User: What chemical problem does this site pose for a binder?

Expert: The target, a pyridoxamine 5'-phosphate oxidase family protein from Leptotrichiaceae, presents hydrophobic side chains among charged and polar ones, across helices, strands and a loop. A binder has to cover the greasy parts without burying charges that have no partner. Every structure and effect described here comes from computational prediction, with no binding measurements behind it.

User: The binder is a 74-residue miniprotein, and these are the sequences.

Target: MDITNNFLEIMEKTTDMAIASSDSSNQPNVRIVRFYYNSDEKILYFLTLKNSQKTVEFEQNNKVAFTTIPIDGLKHIKAKGIIRKSQKSVQDLKNKFIEKIPEVKKNIDEGENFMELYEVSFTKATVTLDVKNTKEFEIL

Starting binder: MTKKERKQLASFMIKVLQRKLGIEIAPNLDEILKEPNGVEKVLEKLKEKNEEAYIFFKRAMEYGLDELMDLAPI

The predicted pose of the binder on its target:
Amino acid sequence: MDITNNFLEIMEKTTDMAIASSDSSNQPNVRIVRFYYNSDEKILYFLTLKNSQKTVEFEQNNKVAFTTIPIDGLKHIKAKGIIRKSQKSVQDLKNKFIEKIPEVKKNIDEGENFMELYEVSFTKATVTLDVKNTKEFEIL
Amino acid sequence: MTKKERKQLASFMIKVLQRKLGIEIAPNLDEILKEPNGVEKVLEKLKEKNEEAYIFFKRAMEYGLDELMDLAPI
Repeated sequence: MDITNNFLEIMEKTTDMAIASSDSSNQPNVRIVRFYYNSDEKILYFLTLKNSQKTVEFEQNNKVAFTTIPIDGLKHIKAKGIIRKSQKSVQDLKNKFIEKIPEVKKNIDEGENFMELYEVSFTKATVTLDVKNTKEFEIL
Repeated sequence: MTKKERKQLASFMIKVLQRKLGIEIAPNLDEILKEPNGVEKVLEKLKEKNEEAYIFFKRAMEYGLDELMDLAPI
């Protein structure tokens, strides 16, 4: 199975990732988010609450890094990227999030007005399959 | 954020917390939350059922919503 297919499978099966940001004083902060990756657009999406501290950090410093929470043993993705507030709405992505993570439906139905949609773009990723297989590849 | 918006957000986050913890704070939660002091009434019930969750929620609503998100990612 080639590395691209491994990357896509992990991104589809994994629901949670840790994403790190830095404030204007270069102090890093990290939190867990749930995400959806669109392979055609090559954009990773997540929802978060409006006016949270992380949204202030994203506006002050758009450089981020993430690691997906390991699945099926050690499988995970790491990348460094650029974050921005999406021009798309929560409603635009609602069905994609629910398809991947059915349990978020009630949260979106009840709280979408308190949510914002963020986009992470990255050009390289590290794919780990097991203790012997860690590869870096370029995402166009 | 206005007082009204904070009440609406608190009501939403109370429901998220109830689902995540698998507890039932009140059988008619939605109706209680619509009352003028509904959030306060629900928090009193939460305190009776799970004082630690009550303290966490009260602190998170006073000092920042990121702590709530750490427990219940959307």

What happens with p.Ile74Met, at the binder's C-terminus?

Expert: Affinity is expected to stay about the same. Ile74 rests against the target's Leu49 and Met115, and methionine reaches the same residues, so one aliphatic side chain apparently stands in for the other. The starting binder remains the parent sequence, the best design so far, on which each new one is built.

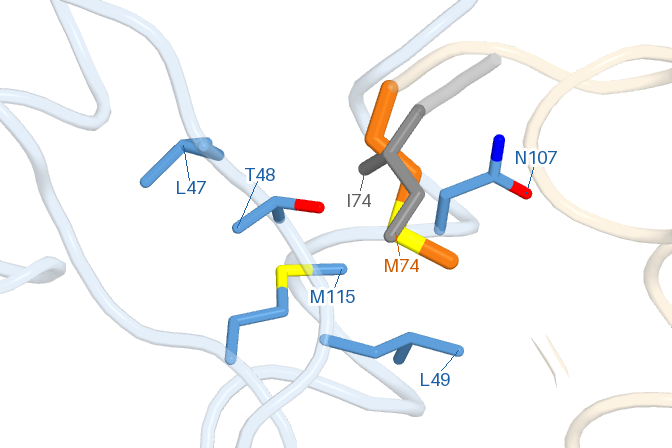
The p.Ile74Met substitution beside target Leu49 and Met115, with the old side chain gray, the new one orange and target residues blue. The close-ups each come from a single predicted structure, whose polar contacts are dashed; the text counts only contacts that most of the models share.

User: What about p.Gln8Phe, in the binder's first helix?

Expert: This is expected to reduce affinity, so Gln8 stays. Glutamine only grazes target Phe114, whereas the new ring lies against it, and binder Lys15 gains a salt bridge to target Glu110. However, binder Phe12 loses its contact with Phe114, suggesting that the added ring competes with an existing one.

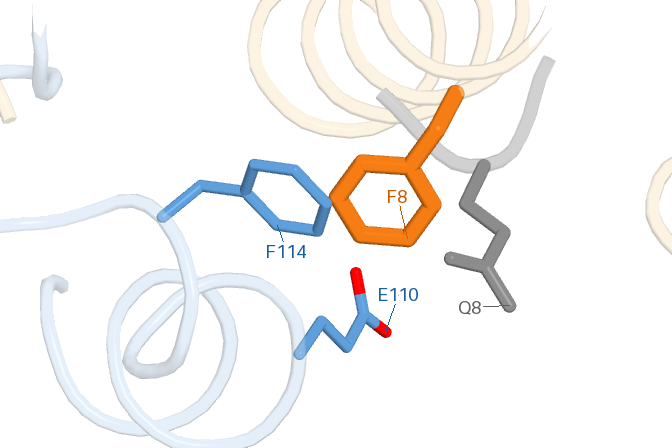
The p.Gln8Phe substitution with target Glu110 and Phe114.

User: And p.Lys15Glu, farther along that helix?

Expert: Reduced affinity is expected, and the parent sequence is retained. Lys15 sits at the fringe of target Glu110, while the glutamate design has no reliably predicted binding position. Repulsion between neighboring carboxylates is a plausible cause, though it cannot be confirmed from contacts.

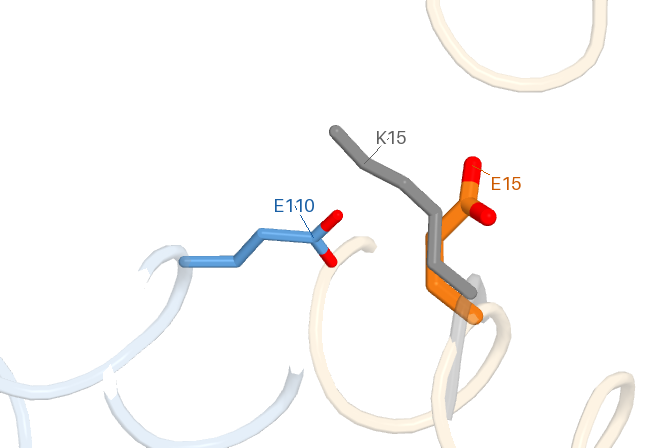
The p.Lys15Glu substitution near target Glu110.

User: How does p.Phe12Ser fare?

Expert: It is expected to reduce affinity greatly and is dropped. Binder Phe12 lies across Asn107, Glu110, Gly111 and Phe114 on a target helix, where glycine's lack of a side chain leaves room for a ring. With serine, the complex cannot be modelled confidently, probably because so small a residue leaves that surface uncovered.

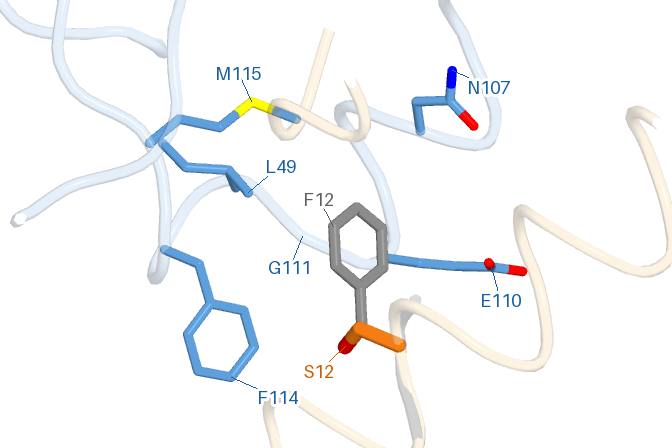
The p.Phe12Ser variant laid onto the earlier design's pose, with target Asn107, Glu110, Gly111 and Phe114.

User: What does p.Phe12His do at the same position?

Expert: Again a large reduction in affinity is expected, so Phe12 stays. The phenylalanine contacts give way to an uncertain placement of the binder. Histidine is aromatic but smaller and more polar, which suggests that this patch needs hydrophobic bulk as well as a flat shape.

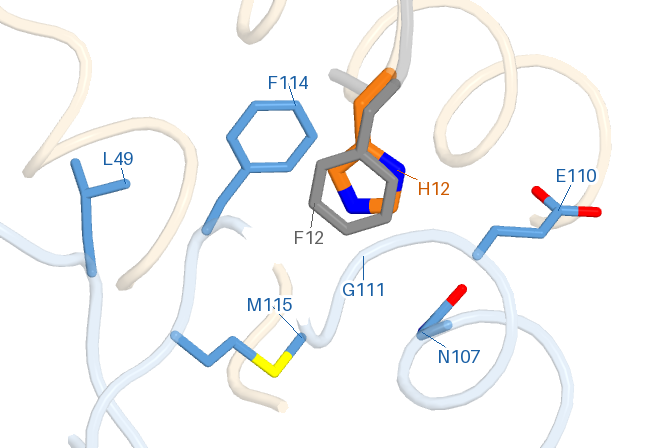
The p.Phe12His substitution with target Asn107, Glu110, Gly111 and Phe114.

User: What comes of p.Gln8Ser?

Expert: No appreciable change in affinity is expected, and the parent sequence stands. Serine touches target Phe114, which glutamine only brushes. Taken with the phenylalanine design, this suggests that binder position 8 tolerates modest polar residues better than a bulky ring.

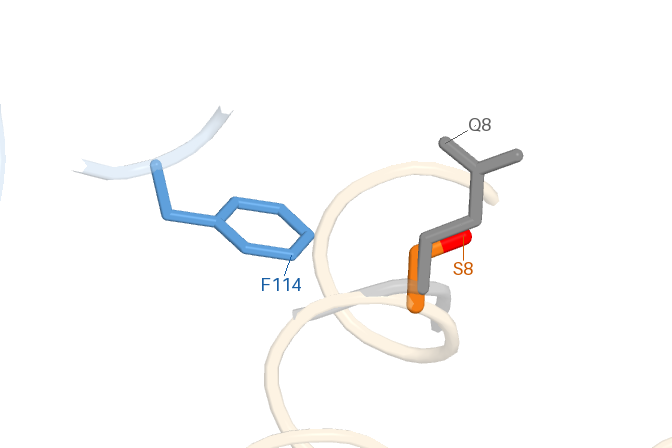
The p.Gln8Ser substitution beside target Phe114.

User: What about p.Met69Ser/p.Pro73Lys, in the binder's fifth helix and the tail after it?

Expert: The pair is expected to enhance affinity and gives the new parent sequence. Ser69 keeps methionine's contact with target Leu49 and adds a hydrogen bond to target Lys54. Pro73 hardly reaches the target's strands, but Lys73 lies along Asp16, Ile32, Val33 and Arg34, forming a salt bridge with Asp16 and a backbone-to-backbone hydrogen bond with Arg34. Unlike proline, lysine has a backbone NH to offer, although its positive charge sits close to that of Arg34.

Binder Ile74 also gains a backbone hydrogen bond to Lys54, while binder Phe12 loses Phe114. Since the substitutions arrive together, neither can be credited alone.

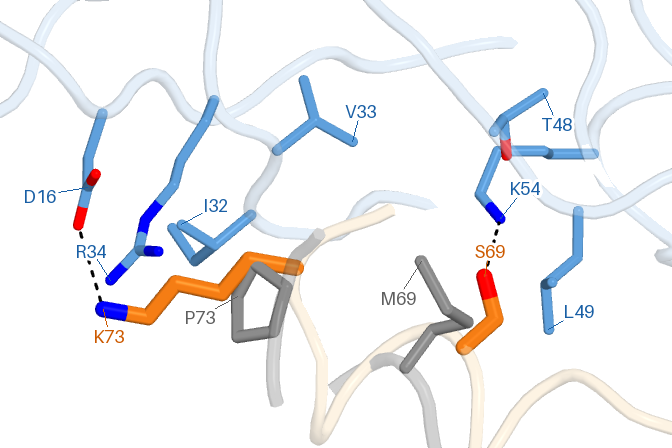
The p.Met69Ser/p.Pro73Lys substitutions with target Asp16, Ile32, Val33, Arg34, Leu49 and Lys54.

User: How does p.Phe12Leu/p.Asp70Ala compare with that?

Expert: These substitutions are expected to reduce affinity and are not kept. Leu12 still meets target Glu110 and Gly111 but misses Asn107, which phenylalanine reaches. In the fifth helix, Asp70 skims target Arg31, whereas alanine has no lasting contact. Binder Leu65 picks up target Ser52. Poorer coverage at position 12 would fit the earlier designs, but the lost aspartate may also matter.

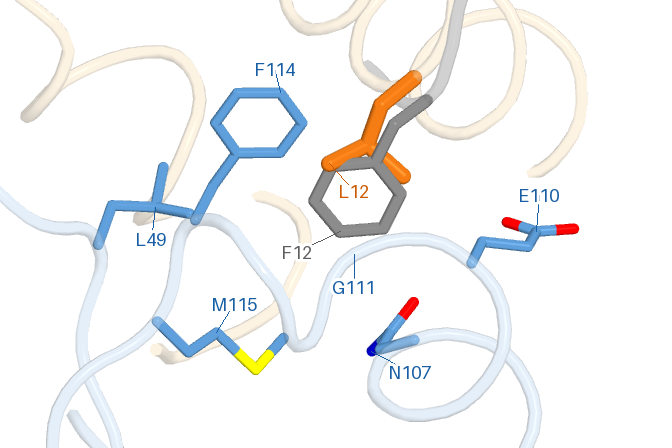
The p.Phe12Leu substitution with target Asn107, Glu110 and Gly111.

User: And p.Ala72Gly/p.Ile74Ser, near the binder's end?

Expert: Affinity is expected to fall, leaving the parent sequence unchanged. Gly72, like alanine, makes only glancing contact, and Ser74 gives up isoleucine's hold on target Leu49, Met115 and Lys54. The binder shifts: its Phe12 regains Phe114 and its Asp66 forms a salt bridge with Lys54, but Asp66 leaves Gln53 and Lys73 leaves Ile32. Losing a hydrophobic anchor, loosening the helix with glycine, or both could be responsible.

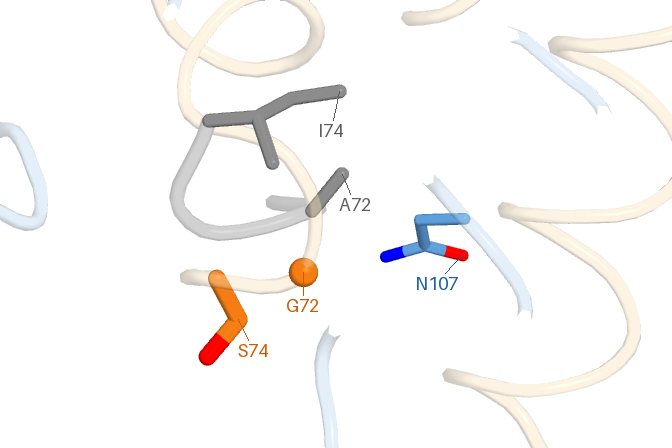
The p.Ala72Gly/p.Ile74Ser substitutions near target Asn107, with the old binder laid onto the new pose.

User: What does p.Ala72Ile do?

Expert: It is expected to enhance affinity, and this design becomes the parent sequence. At the end of the fifth helix, alanine scarcely reaches target Asn107, while isoleucine settles against it. Binder Ile74 also extends its contacts to target Leu47 and Thr48. The larger side chain probably fills a gap and helps seat the tail.

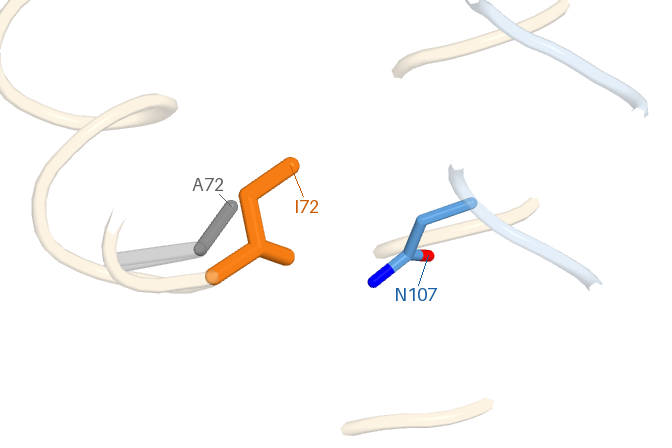
The p.Ala72Ile substitution beside target Asn107.

User: What follows from p.Ile74Phe?

Expert: The expected effect is reduced affinity, so Ile74 is kept. Phenylalanine retains target Leu47 and Met115 and reaches Asn107, but loses Thr48, Leu49 and the backbone hydrogen bond to Lys54. Binder Ile72 leaves Asn107, and binder Lys73 no longer lies against Asp16 and Val33. Despite new hydrogen bonds from binder Asp66 and Ser69, the rigid ring seems to disturb the tail's fit.

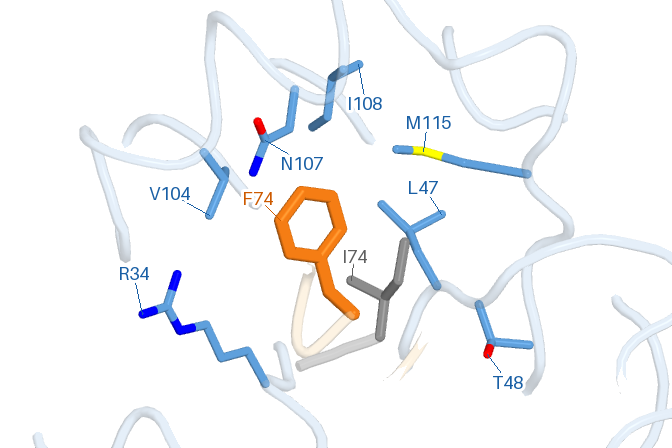
The p.Ile74Phe substitution with target Leu47, Thr48, Asn107 and Met115.

User: How about p.Glu5Val/p.Phe12Met, both in the first helix?

Expert: Together they are expected to reduce affinity, and neither is carried forward. Val5 contacts target Phe114 more fully than glutamate does, and Met12 touches the same residues as phenylalanine. Elsewhere, binder Ile72 gains a backbone hydrogen bond to target Arg34, but binder Arg19 loses its hydrogen bond to Asn107 and Ile74 loses Leu49. Those losses may matter, though they cannot be assigned to either substitution.

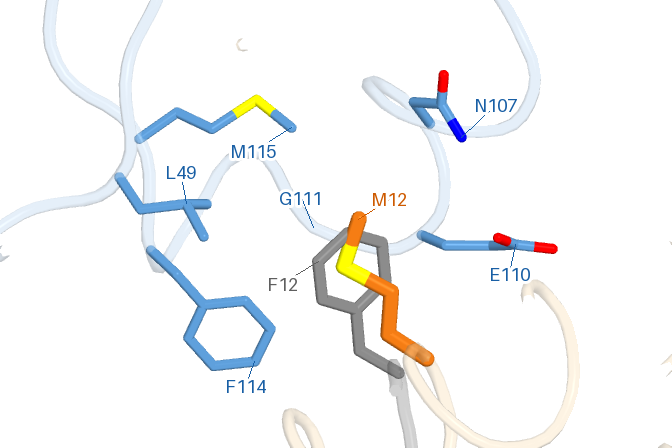
The p.Phe12Met substitution with target Asn107, Glu110 and Gly111.

User: What is the effect of p.Ser69Ile?

Expert: A drop in affinity is expected, so Ser69 stays. Isoleucine trades serine's hydrogen bond to target Lys54 for contact with Leu49. Binder Met13 and Asp70 gain contacts, including a salt bridge from Asp70 to Lys54, but Ile72 parts from Asn107 and Lys73 slips off Asp16 and Val33. A small hydroxyl side chain seems to suit this arrangement of the tail better than a branched hydrocarbon.

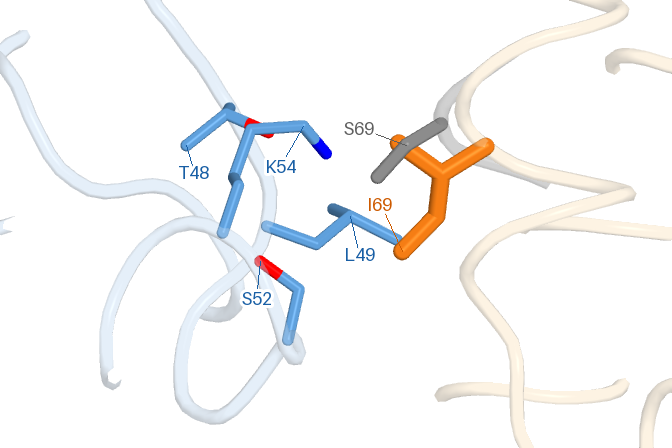
The p.Ser69Ile substitution with target Thr48, Leu49, Ser52 and Lys54.

User: And p.Gly64Trp, in the loop before the binder's fifth helix?

Expert: This one is expected to reduce affinity sharply and is set aside. Gly64 lies just within reach of target Asn51, Ser52 and Gln53. Tryptophan presses against Asn51, while binder Lys73 loses its close fit with Asp16. The indole may be too bulky here, or ill suited to the loop's backbone shape; the contacts alone hardly explain so large an effect.

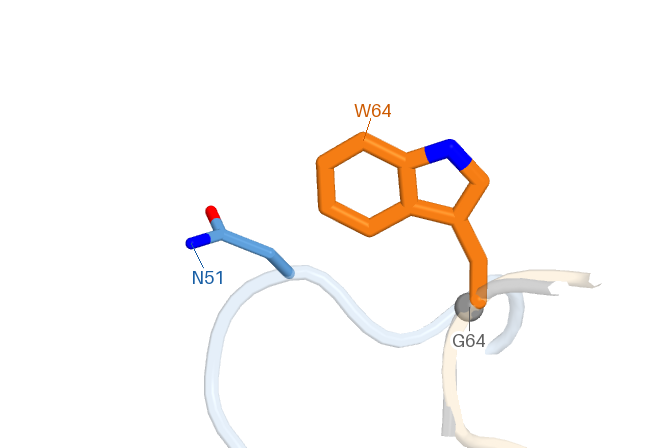
The p.Gly64Trp substitution beside target Asn51.

User: What about p.Gly64Asn?

Expert: Asparagine is expected to enhance affinity and enters the parent sequence. It only brushes target Gln53, but neighboring binder Leu65 gains contact with Asn51, and binder Lys20 no longer sits near the like-charged target Arg34. The benefit therefore looks indirect. Asparagine readily adopts backbone angles typical of glycine, which may explain why it suits this loop and tryptophan does not.

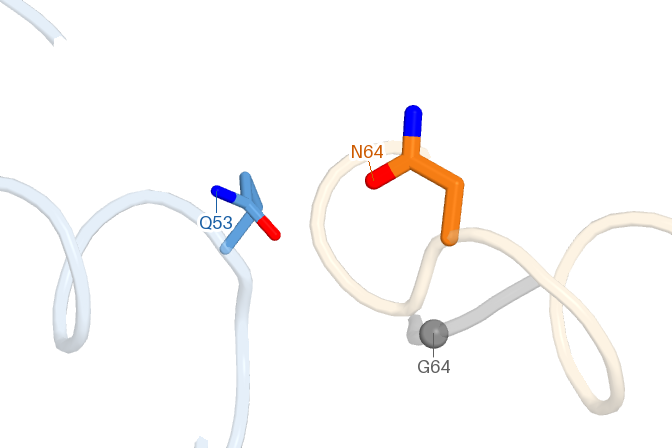
The p.Gly64Asn substitution near target Gln53.

User: How does p.Leu65Tyr/p.Asp66Asn fare, at the start of the fifth helix?

Expert: Affinity is expected to be greatly reduced, so both substitutions are discarded. Leu65 fits against target Asn51 and Ser52, whereas tyrosine only skirts that loop. Asp66 forms hydrogen bonds to the backbone of target Gln53 and Lys54 and a salt bridge with Lys54; neutral asparagine keeps just a faint contact with Gln53. Binder Phe12 and Ser69 also lose contacts, while Lys15 and Leu68 gain some. The missing charge is a plausible cause, but tyrosine's bulk may share the blame.

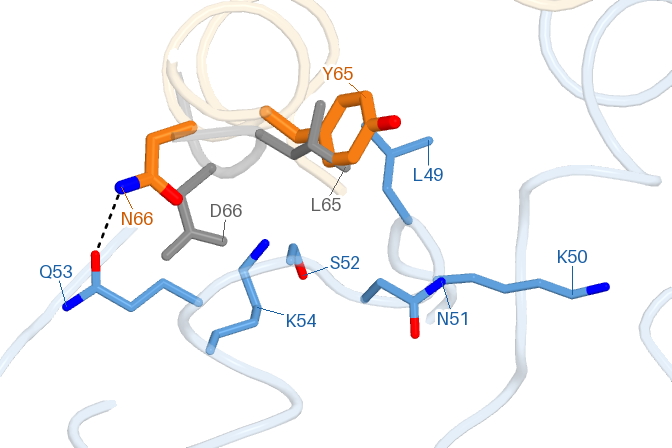
The p.Leu65Tyr/p.Asp66Asn substitutions with target Asn51, Ser52, Gln53 and Lys54.

User: Which design is best overall?

Expert: The one carrying p.Gly64Asn/p.Met69Ser/p.Ala72Ile/p.Pro73Lys. It is expected to have much higher affinity than the starting binder, and its interface is predicted with confidence.

Final binder: MTKKERKQLASFMIKVLQRKLGIEIAPNLDEILKEPNGVEKVLEKLKEKNEEAYIFFKRAMEYNLDELSDLIKI

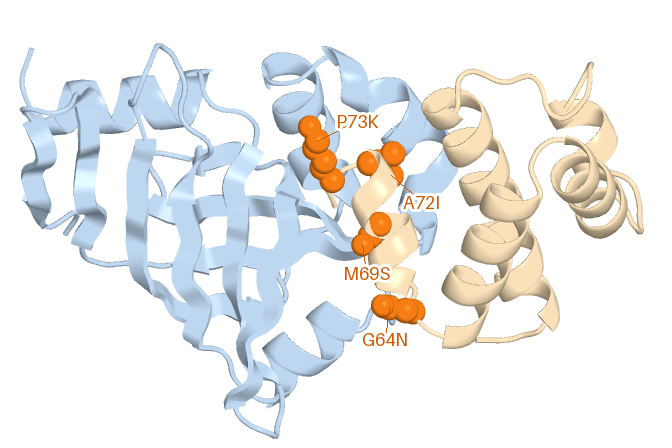
The whole final complex, with the target pale blue, the binder pale orange and the side chains that differ from the start as orange spheres.

User: What does this target want from a binder?

Expert: On the first helix, the predictions favor a large hydrophobic ring at position 12, covering the target helix around Gly111. The final design supports it with Gln8 and Leu9 against target Phe114, and with Arg19 bonding to target Asn107 and Glu110.

At the other end, they favor a compact polar asparagine at binder position 64, then Leu65 against the target loop and an acidic Asp66 facing target Lys54. A small hydrogen-bonding serine at 69 goes with a lysine at 73 that reaches target Asp16. Positions 72 and 74 suit aliphatic side chains, the former against target Asn107 and the latter among Leu47, Leu49 and Met115.

The predictions disfavor small or polar residues at binder position 12, an acid at 15, isoleucine at 69, and bulky rings at 8, 64 or 74. A new contact tends to be a poor bargain when it displaces those its neighbors already make.